Designing a nanobody against a Thermoprotei dehydrogenase

A tryptophan sits at the start of a target strand, with helices rich in leucine, isoleucine and valine nearby. This is the site our nanobody faces, on a Thermoprotei protein related to the short-chain alcohol dehydrogenases. All the structures and binding outcomes here are computed, and none has been measured.

Target sequence: MVNNAGIIDYSTAEELTPERWDEVIKVDLSGQFYVIKHLLPLLKKAPWAAIVNVTSISGETGNVVAGVAYAAAKAGLIGLTKKLAIELAKYGIRVNAVAPSFVETDMTASLLSDQARRAQILSLHPLNRIARPEDVAEAIYFLANPLTAGNITGHVLNVNGGRYT

Starting nanobody: QVQLQESGGGLVQAGGSLRLSCAASGSGFIPLNMGWYRQAPGKEREFVATIRRNGSTKYADSVKGRFTISRDNAKNTVYLQMNSLKPEDTAVYYCAVMTVFPLGPFLFLSYWGQGTQVTVSS

The two are predicted to dock like this:
């Protein structure tokens, strides 16, 4: 199983080098489009196809810890989602996105083992829980399925426990 | 590319049984939902049964209690055990697979098999 190949960056505008900005944009935005472009002929030939991009709360609000390049890349994915939804509708291809906040994964386990940090993260989420990978996966599946989301395209579905609305 | 190979169709007497199978092959894909649809002459293709990767199943009302769907995730193969067959079950049965390519964006595609004929004589 192939995981998301994105990178997260926490650099402030003052800290960030142009080289690091370019790297984050290339991986988290440009590379996402390159994959879609490369596979578009296959998607068009399929009896049915759909695209679900993974953006982030960082693309929706500045009140996050992620840095300026990551935020820009994730906001760019929102624009890409909306534009592709319109362009690809003639092929019956729906294009949507999920926007998670913090997700409990193996990568975040060490951060969450700190009780003060865990409490701080929880306090940001009105539902008072940290999303699991399964929460995000079910949202992606919902958007992909024509039987549940057949009239949904160009949408960004927040999976963030109410942290941003 | 994903290729689907169906087998197990044929002619059977009413009340009899058949087992259909469909193997999905290819690289870089993850089969999520696998299932069966059917199309009788002059009718639209209709849902028969589906099974998710986690084993969850759904059936059309017309086949509940008579048909059982199953899958072997290691072989990417879905099966349809059809018991107590009726003439109304006569149709071409199509394997259907929903796949995902998780390549940053999640790219979902469906594939259909070529179909296998099931004929139930009275």
């Amino acid at each position: 199983m192939v995981n998301n190949a994105g990178i997260i960056d926490y650099s402030t505008a003052e800290e960030l080098t142009p080289e690091r900005w370019d790297e984050v944009i290339k991986v988290d935005l440009s590379g996402q489009f390159y994959v879609i472009k490369h596979l578009l002929p296959l998607l068009k030939k399929a009896p049915w196809a759909a695209i679900v991009n993974v953006t982030s709360i960082s693309g929706e609000t500045g009140n996050v810890v992620a840095g300026v390049a990551y935020a820009a890349a994730k906001a760019g994915l929102i624009g890409l989602t909306k534009k592709l939804a319109i362009e690809l509708a003639k092929y019956g291809i729906r294009v949507n996105a999920v926007a998670p906040s913090f997700v409990e994964t193996d990568m975040t386990a060490s951060l969450l083992s700190d009780q003060a940090r865990r409490a701080q993260i929880l306090s940001l989420h009105p539902l008072n829980r940290i999303a699991r990978p399964e929460d995000v996966a079910e949202a992606i599946y919902f958007l992909a399925n024509p039987l549940t989301a057949g009239n949904i395209t160009g949408h960004v579905l927040n999976v963030n426990g109410g942290r941003y609305t | 590319q994903v290729q689907l190979q169906e087998s197990g169709g044929g002619l059977v007497q009413a009340g009899g049984s058949l087992r259909l199978s469909c193997a999905a092959s290819g690289s870089g894909f993850i089969p999520l939902n696998m299932g069966w649809y059917r199309q009788a002459p002059g009718k639209e293709r209709e849902f028969v049964a589906t099974i998710r990767r986690n084993g969850s199943t759904k059936y059309a009302d017309s086949v509940k209690g008579r048909f059982t769907i199953s899958r072997d995730n290691a072989k990417n193969t879905v099966y349809l055990q059809m018991n107590s067959l009726k003439p109304e079950d006569t149709a071409v049965y199509y394997c259907a697979v929903m796949t995902v390519f998780p390549l940053g964006p999640f790219l979902f595609l469906s594939y259909w098999g070529q179909g296998t004929q099931v004929t139930v004589s009275s």

Numbering runs sequentially along each chain rather than following an antibody scheme. The binder's CDR3 loop lies along the target strand that begins at that tryptophan, W48, while CDR1 and CDR2 meet the helix carrying target E138 and Y141. Each trial alters the current lead, the best design so far, and is compared with it.

Does L107→I/S110→G in CDR3 give the target a stronger partner? Prediction: yes, a stronger one. Isoleucine keeps the leucine's contacts with target L39 and I51 but gives up L43. Glycine retains the backbone-to-backbone hydrogen bond with target W48 and sheds the serine's other interactions there. These losses don't explain the gain, and neither substitution can be credited alone. Both are carried forward.

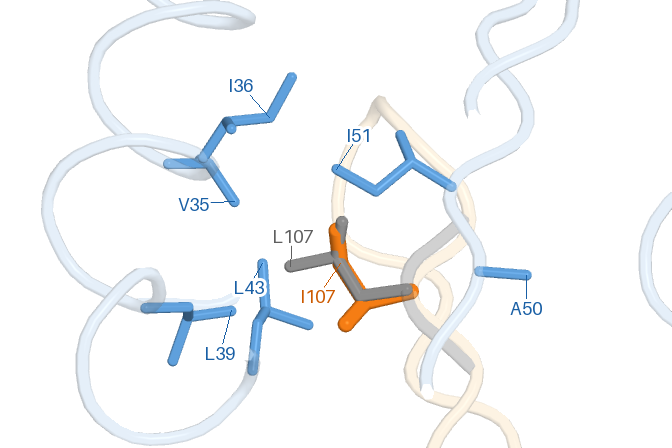
L107→I near target L39, L43 and I51, with the old side chain gray, the new one orange and target residues blue. Dashes in these pictures mark polar contacts in a single prediction; the text follows the consensus of the predictions, so the two can differ.

Would P105→Y in CDR3 be a step backward? Prediction: yes, binding worsens sharply. Proline nestles against Q32, V35 and I36 on a target helix, whereas tyrosine touches only V35, and binder L103 loses its own contact with V35. A compact ring that constrains the loop probably suits this spot better than a long aromatic side chain.

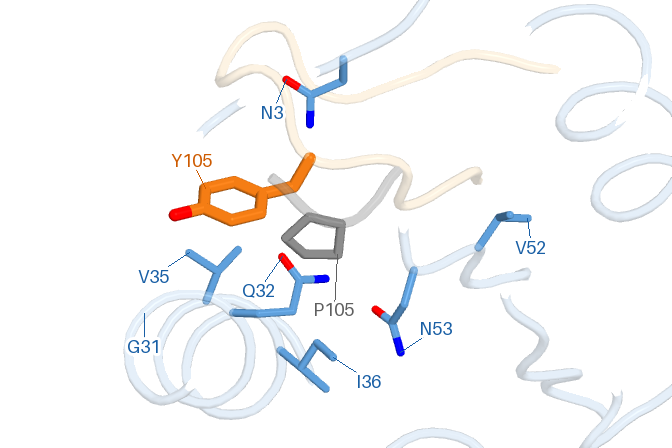
P105→Y beside target Q32, V35 and I36.

Will F108→Y in CDR3 let the binder engage the target more strongly? Prediction: no, about as strongly. Tyrosine preserves the backbone hydrogen bond to target A50 and stays against W48, A50, I140 and A144, though it loses V52 and Y141. The added hydroxyl seems tolerable but unhelpful, so phenylalanine stays.

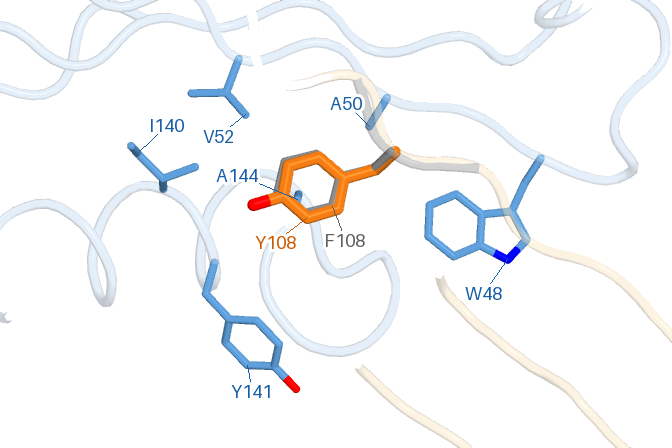
F108→Y among target W48, A50, V52, I140, Y141 and A144.

If the F108→W variant were built, would it beat the current lead? Prediction: probably not; it would fall short. The bond to target A50 survives, but the larger ring loses touch with W48 and V52. The space between the target's strand and helix may fit a single ring better than a double one.

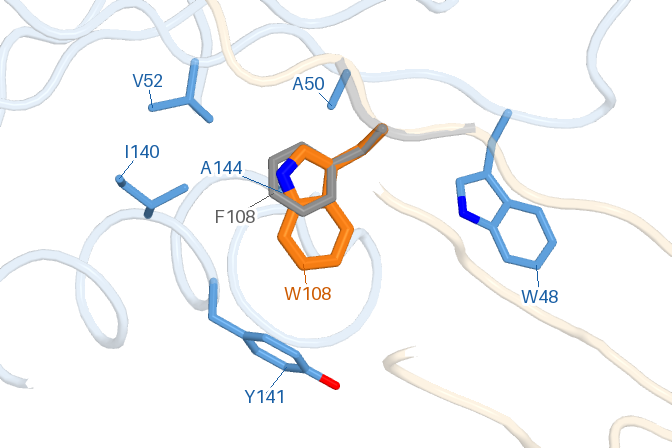
F108→W with target W48, A50, V52 and I140.

Is P31→V in CDR1 expected to enhance or reduce affinity? Prediction: it should enhance it. Neither residue makes steady contact with the target. Elsewhere, binder R52 gains contact with target Y141 as binder F108 loses it, and binder L109 regains target A46. The benefit may be indirect, perhaps through the shape of CDR1. V31 joins the current lead.

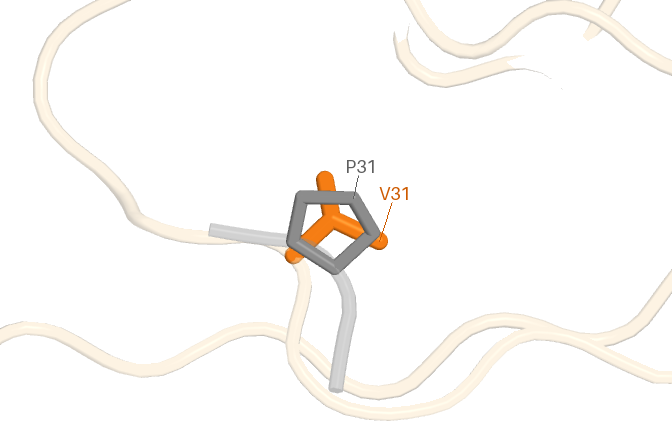
P31→V, with no target residue close enough to draw.

What happens to binding when CDR1 carries N33→W? Prediction: it probably deteriorates. Asparagine both rests against target Y141 and hydrogen-bonds to it. Tryptophan still touches Y141 and reaches target N145, but the hydrogen bond is gone. A small, well-placed polar group appears to be worth more here than extra surface.

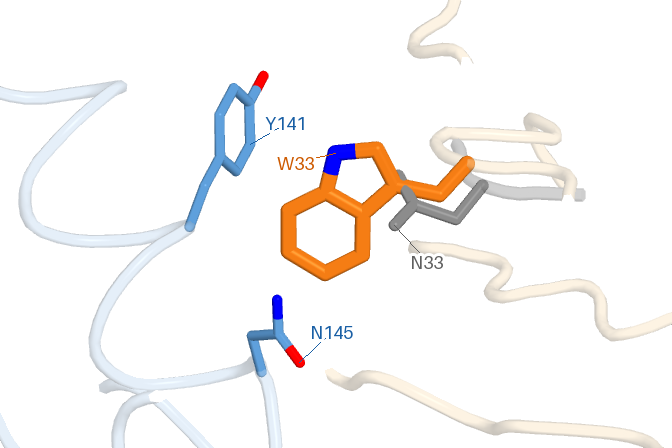
N33→W next to target Y141 and N145.

With V31 now in place, does F108→W give the target a stronger partner? Prediction: no, a much weaker one. Tryptophan again gives up target W48 and V52, and picking up Y141 doesn't compensate. Seeing the penalty in a second background strengthens the inference that the ring is too bulky.

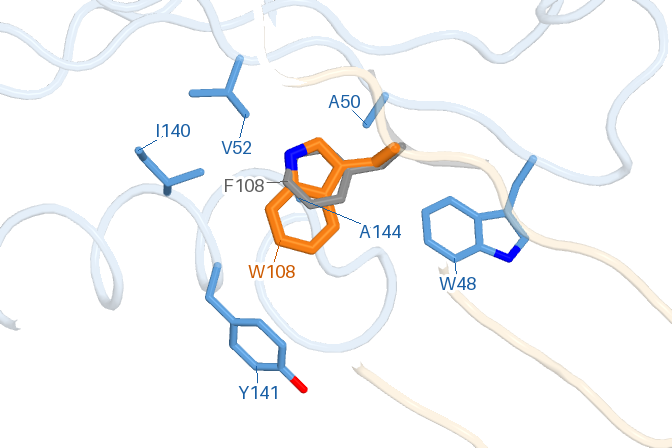
F108→W near target W48, V52, Y141 and A144.

Would P105→T set the binder back? Prediction: yes, binding worsens. Threonine forms hydrogen bonds with target Q32, N53 and the backbone of V52, but of proline's nonpolar contacts it keeps only I36. Binder I107 also trades target I51 for I36. Polar groups must shed water to pair up, so the new bonds may not repay the loss of proline's fit and rigidity.

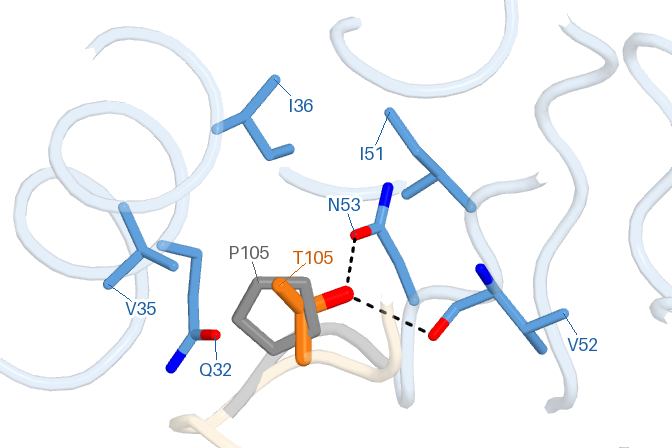
P105→T with target Q32, V35, I36, V52 and N53.

Will F101→I in CDR3 tighten the binder's hold? Prediction: yes, it engages more strongly. Neither side chain touches the target consistently, so the contacts offer no explanation, although a β-branched residue could influence how the loop sits. I101 is carried forward.

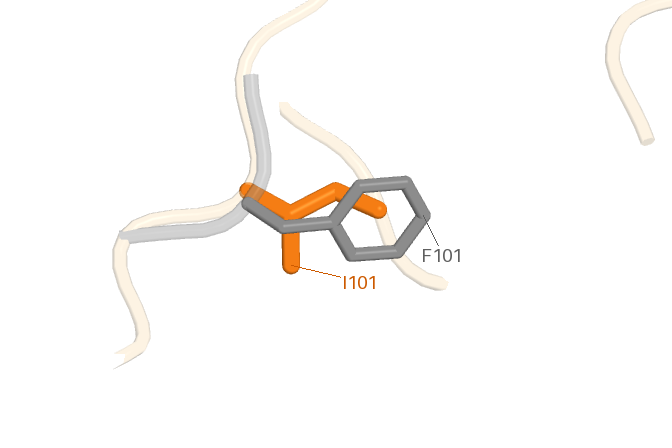
F101→I, with no target residue within drawing range.

Would a variant with F106→L in CDR3 outdo the current lead? Prediction: probably not; they'd be even. Leucine keeps the backbone hydrogen bond to target V52 and the contacts with V54 and I140, while exchanging V2 for contact with V52. This greasy patch apparently doesn't require an aromatic ring, but with no gain, F106 stays.

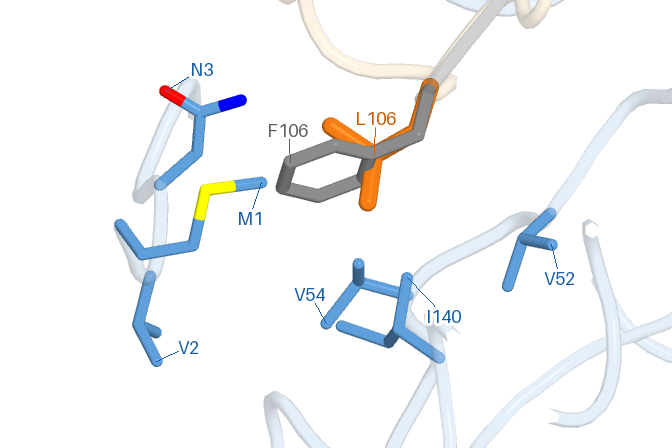
F106→L among target V2, V52, V54 and I140.

Should R52→F in CDR2 raise or lower affinity? Prediction: it is expected to lower it. Arginine forms a salt bridge with target E138 and leans on Y141. Phenylalanine does neither and only grazes target N145. Losing the charge pair is a likely cause.

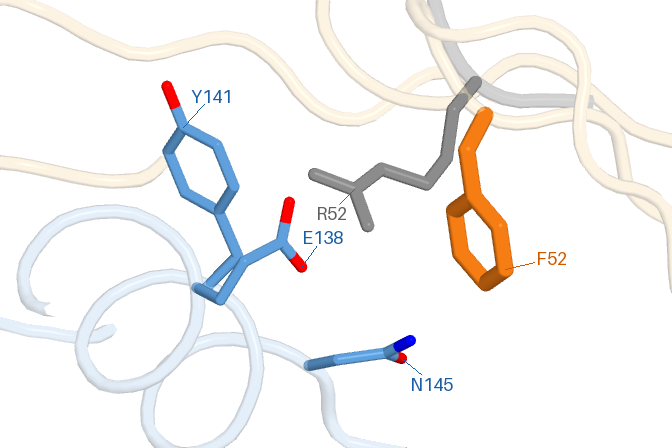
R52→F near target E138, Y141 and N145.

How does binding respond to T99→V in CDR3? Prediction: it probably stays level. The two side chains are similar in shape, and neither has a steady target contact. Binder Y111 newly touches target A46 and P47, to no evident benefit, and T99 stays.

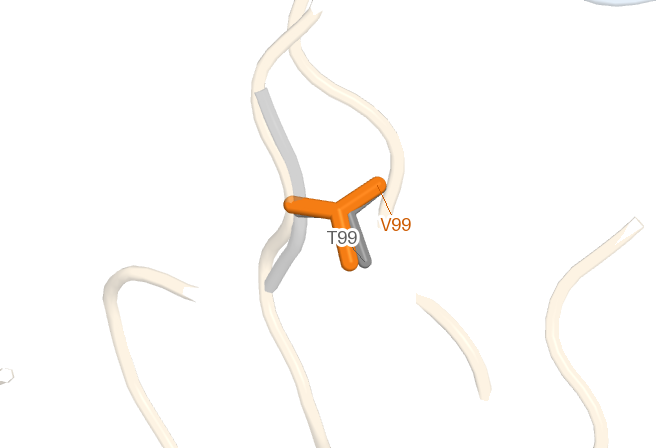
T99→V, with no target residue near enough to show.

Does P105→V/F106→L make a stronger partner for the target? Prediction: no, a weaker one. Valine retains target V35 and I36 but loses Q32. Leucine keeps its backbone bond to V52 and its contact with I140, but lets go of V2 and V54. Since F106→L alone is neutral, suspicion falls on removing the proline, though the substitutions may interact.

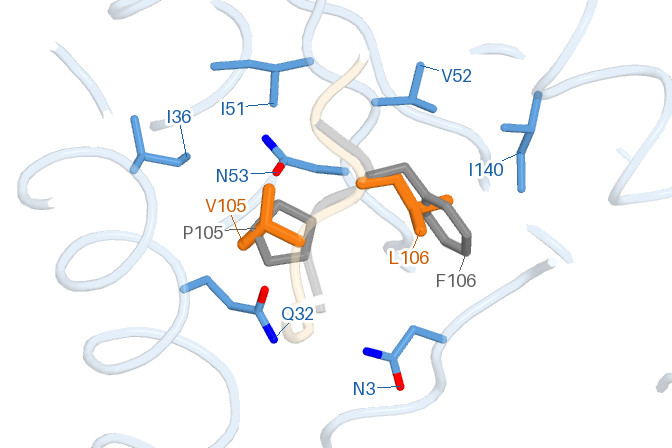
P105→V/F106→L with target Q32, I36, V52 and I140.

Would R52→P be a step backward? Prediction: yes, binding worsens. The salt bridge to target E138 and the contact with Y141 both disappear, and proline finds no steady replacement. As with phenylalanine, the result suggests that this position benefits from a long, positively charged side chain.

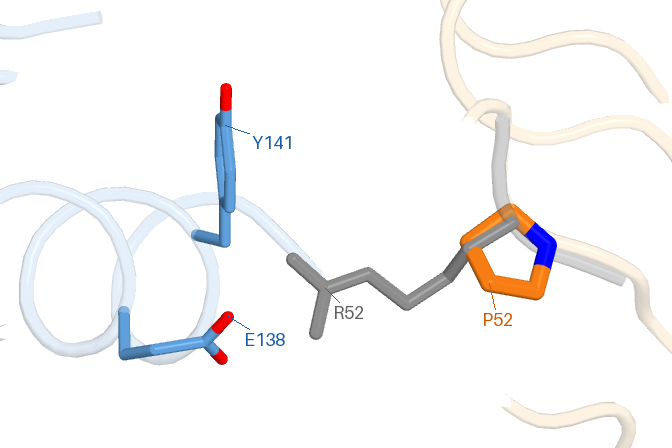
R52→P near target E138 and Y141.

Will F106→L/F108→N let the binder engage more strongly? Prediction: no, far less strongly. The original rings cover target V2, A50, V52, V54, I140 and A144. The variant has no reliably modelled pose, so its contacts can't be read. Given that L106 is tolerated alone, the likelier cause is placing a small polar asparagine against the hydrophobic surface at position 108.

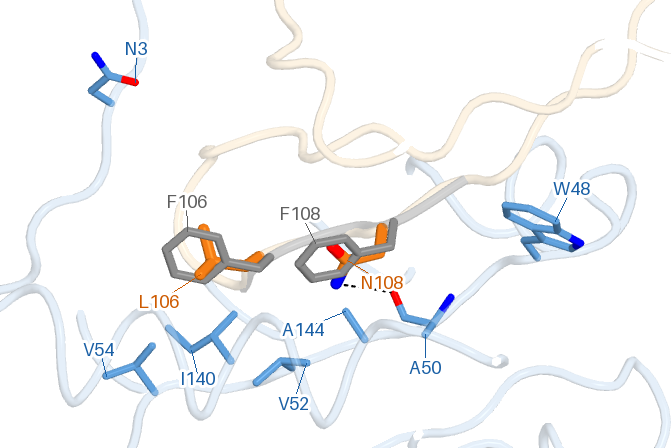
F106→L/F108→N with target A50, V52, V54, I140 and A144.

If R52→V/F106→Y were built, would it beat the current lead? Prediction: probably not; it would fall short. Valine loses the salt bridge to target E138 and only brushes Y141. Tyrosine keeps the V52 backbone bond and the V54 and I140 contacts, loses V2, and hydrogen-bonds to the backbone of target M1 and N3. The outcome fits the other arginine replacements, but the tyrosine's own effect can't be separated.

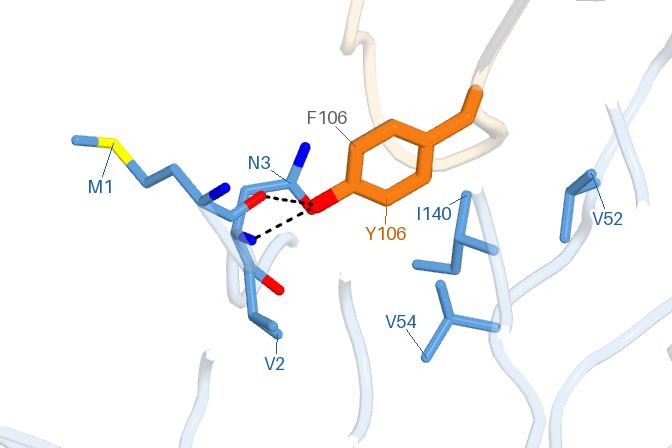
F106→Y beside target M1, N3, V54 and I140.

The best design overall carries P31→V/F101→I/L107→I/S110→G. It is predicted to bind far better than the starting nanobody, and its interface is modelled with confidence.

Final sequence: QVQLQESGGGLVQAGGSLRLSCAASGSGFIVLNMGWYRQAPGKEREFVATIRRNGSTKYADSVKGRFTISRDNAKNTVYLQMNSLKPEDTAVYYCAVMTVIPLGPFIFLGYWGQGTQVTVSS

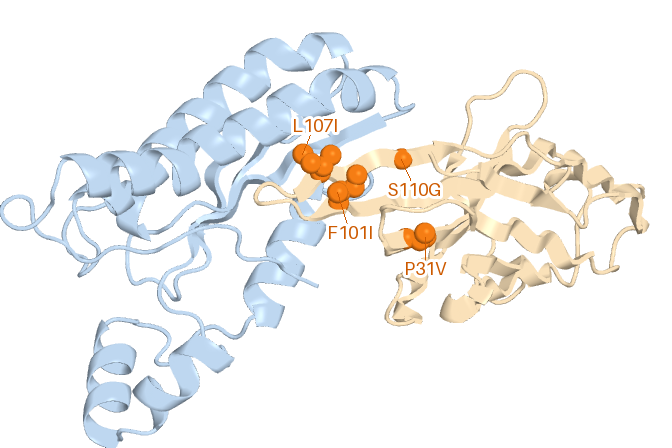
The final complex, with the target pale blue, the binder pale orange and the side chains that differ from the start as orange spheres.

What does this target want? The predictions favor a CDR3 that pairs with the target strand, with backbone hydrogen bonds from binder positions 106, 108 and 110 to target V52, A50 and W48. Hydrophobic side chains surround that pairing: proline at 105, phenylalanine or leucine at 106, and phenylalanine or tyrosine at 108. I107 and G110 are favored as a pair, and L109 lies against target L42 and L43.

Beside this core, the predictions favor polar partners, with binder N33 hydrogen-bonded to target Y141 and binder R52 paired with target E138. V31 and I101 appear to help without steady contact. The changes to avoid are replacing P105 or R52, putting tryptophan at 33 or 108, and probably placing a small polar residue at 108.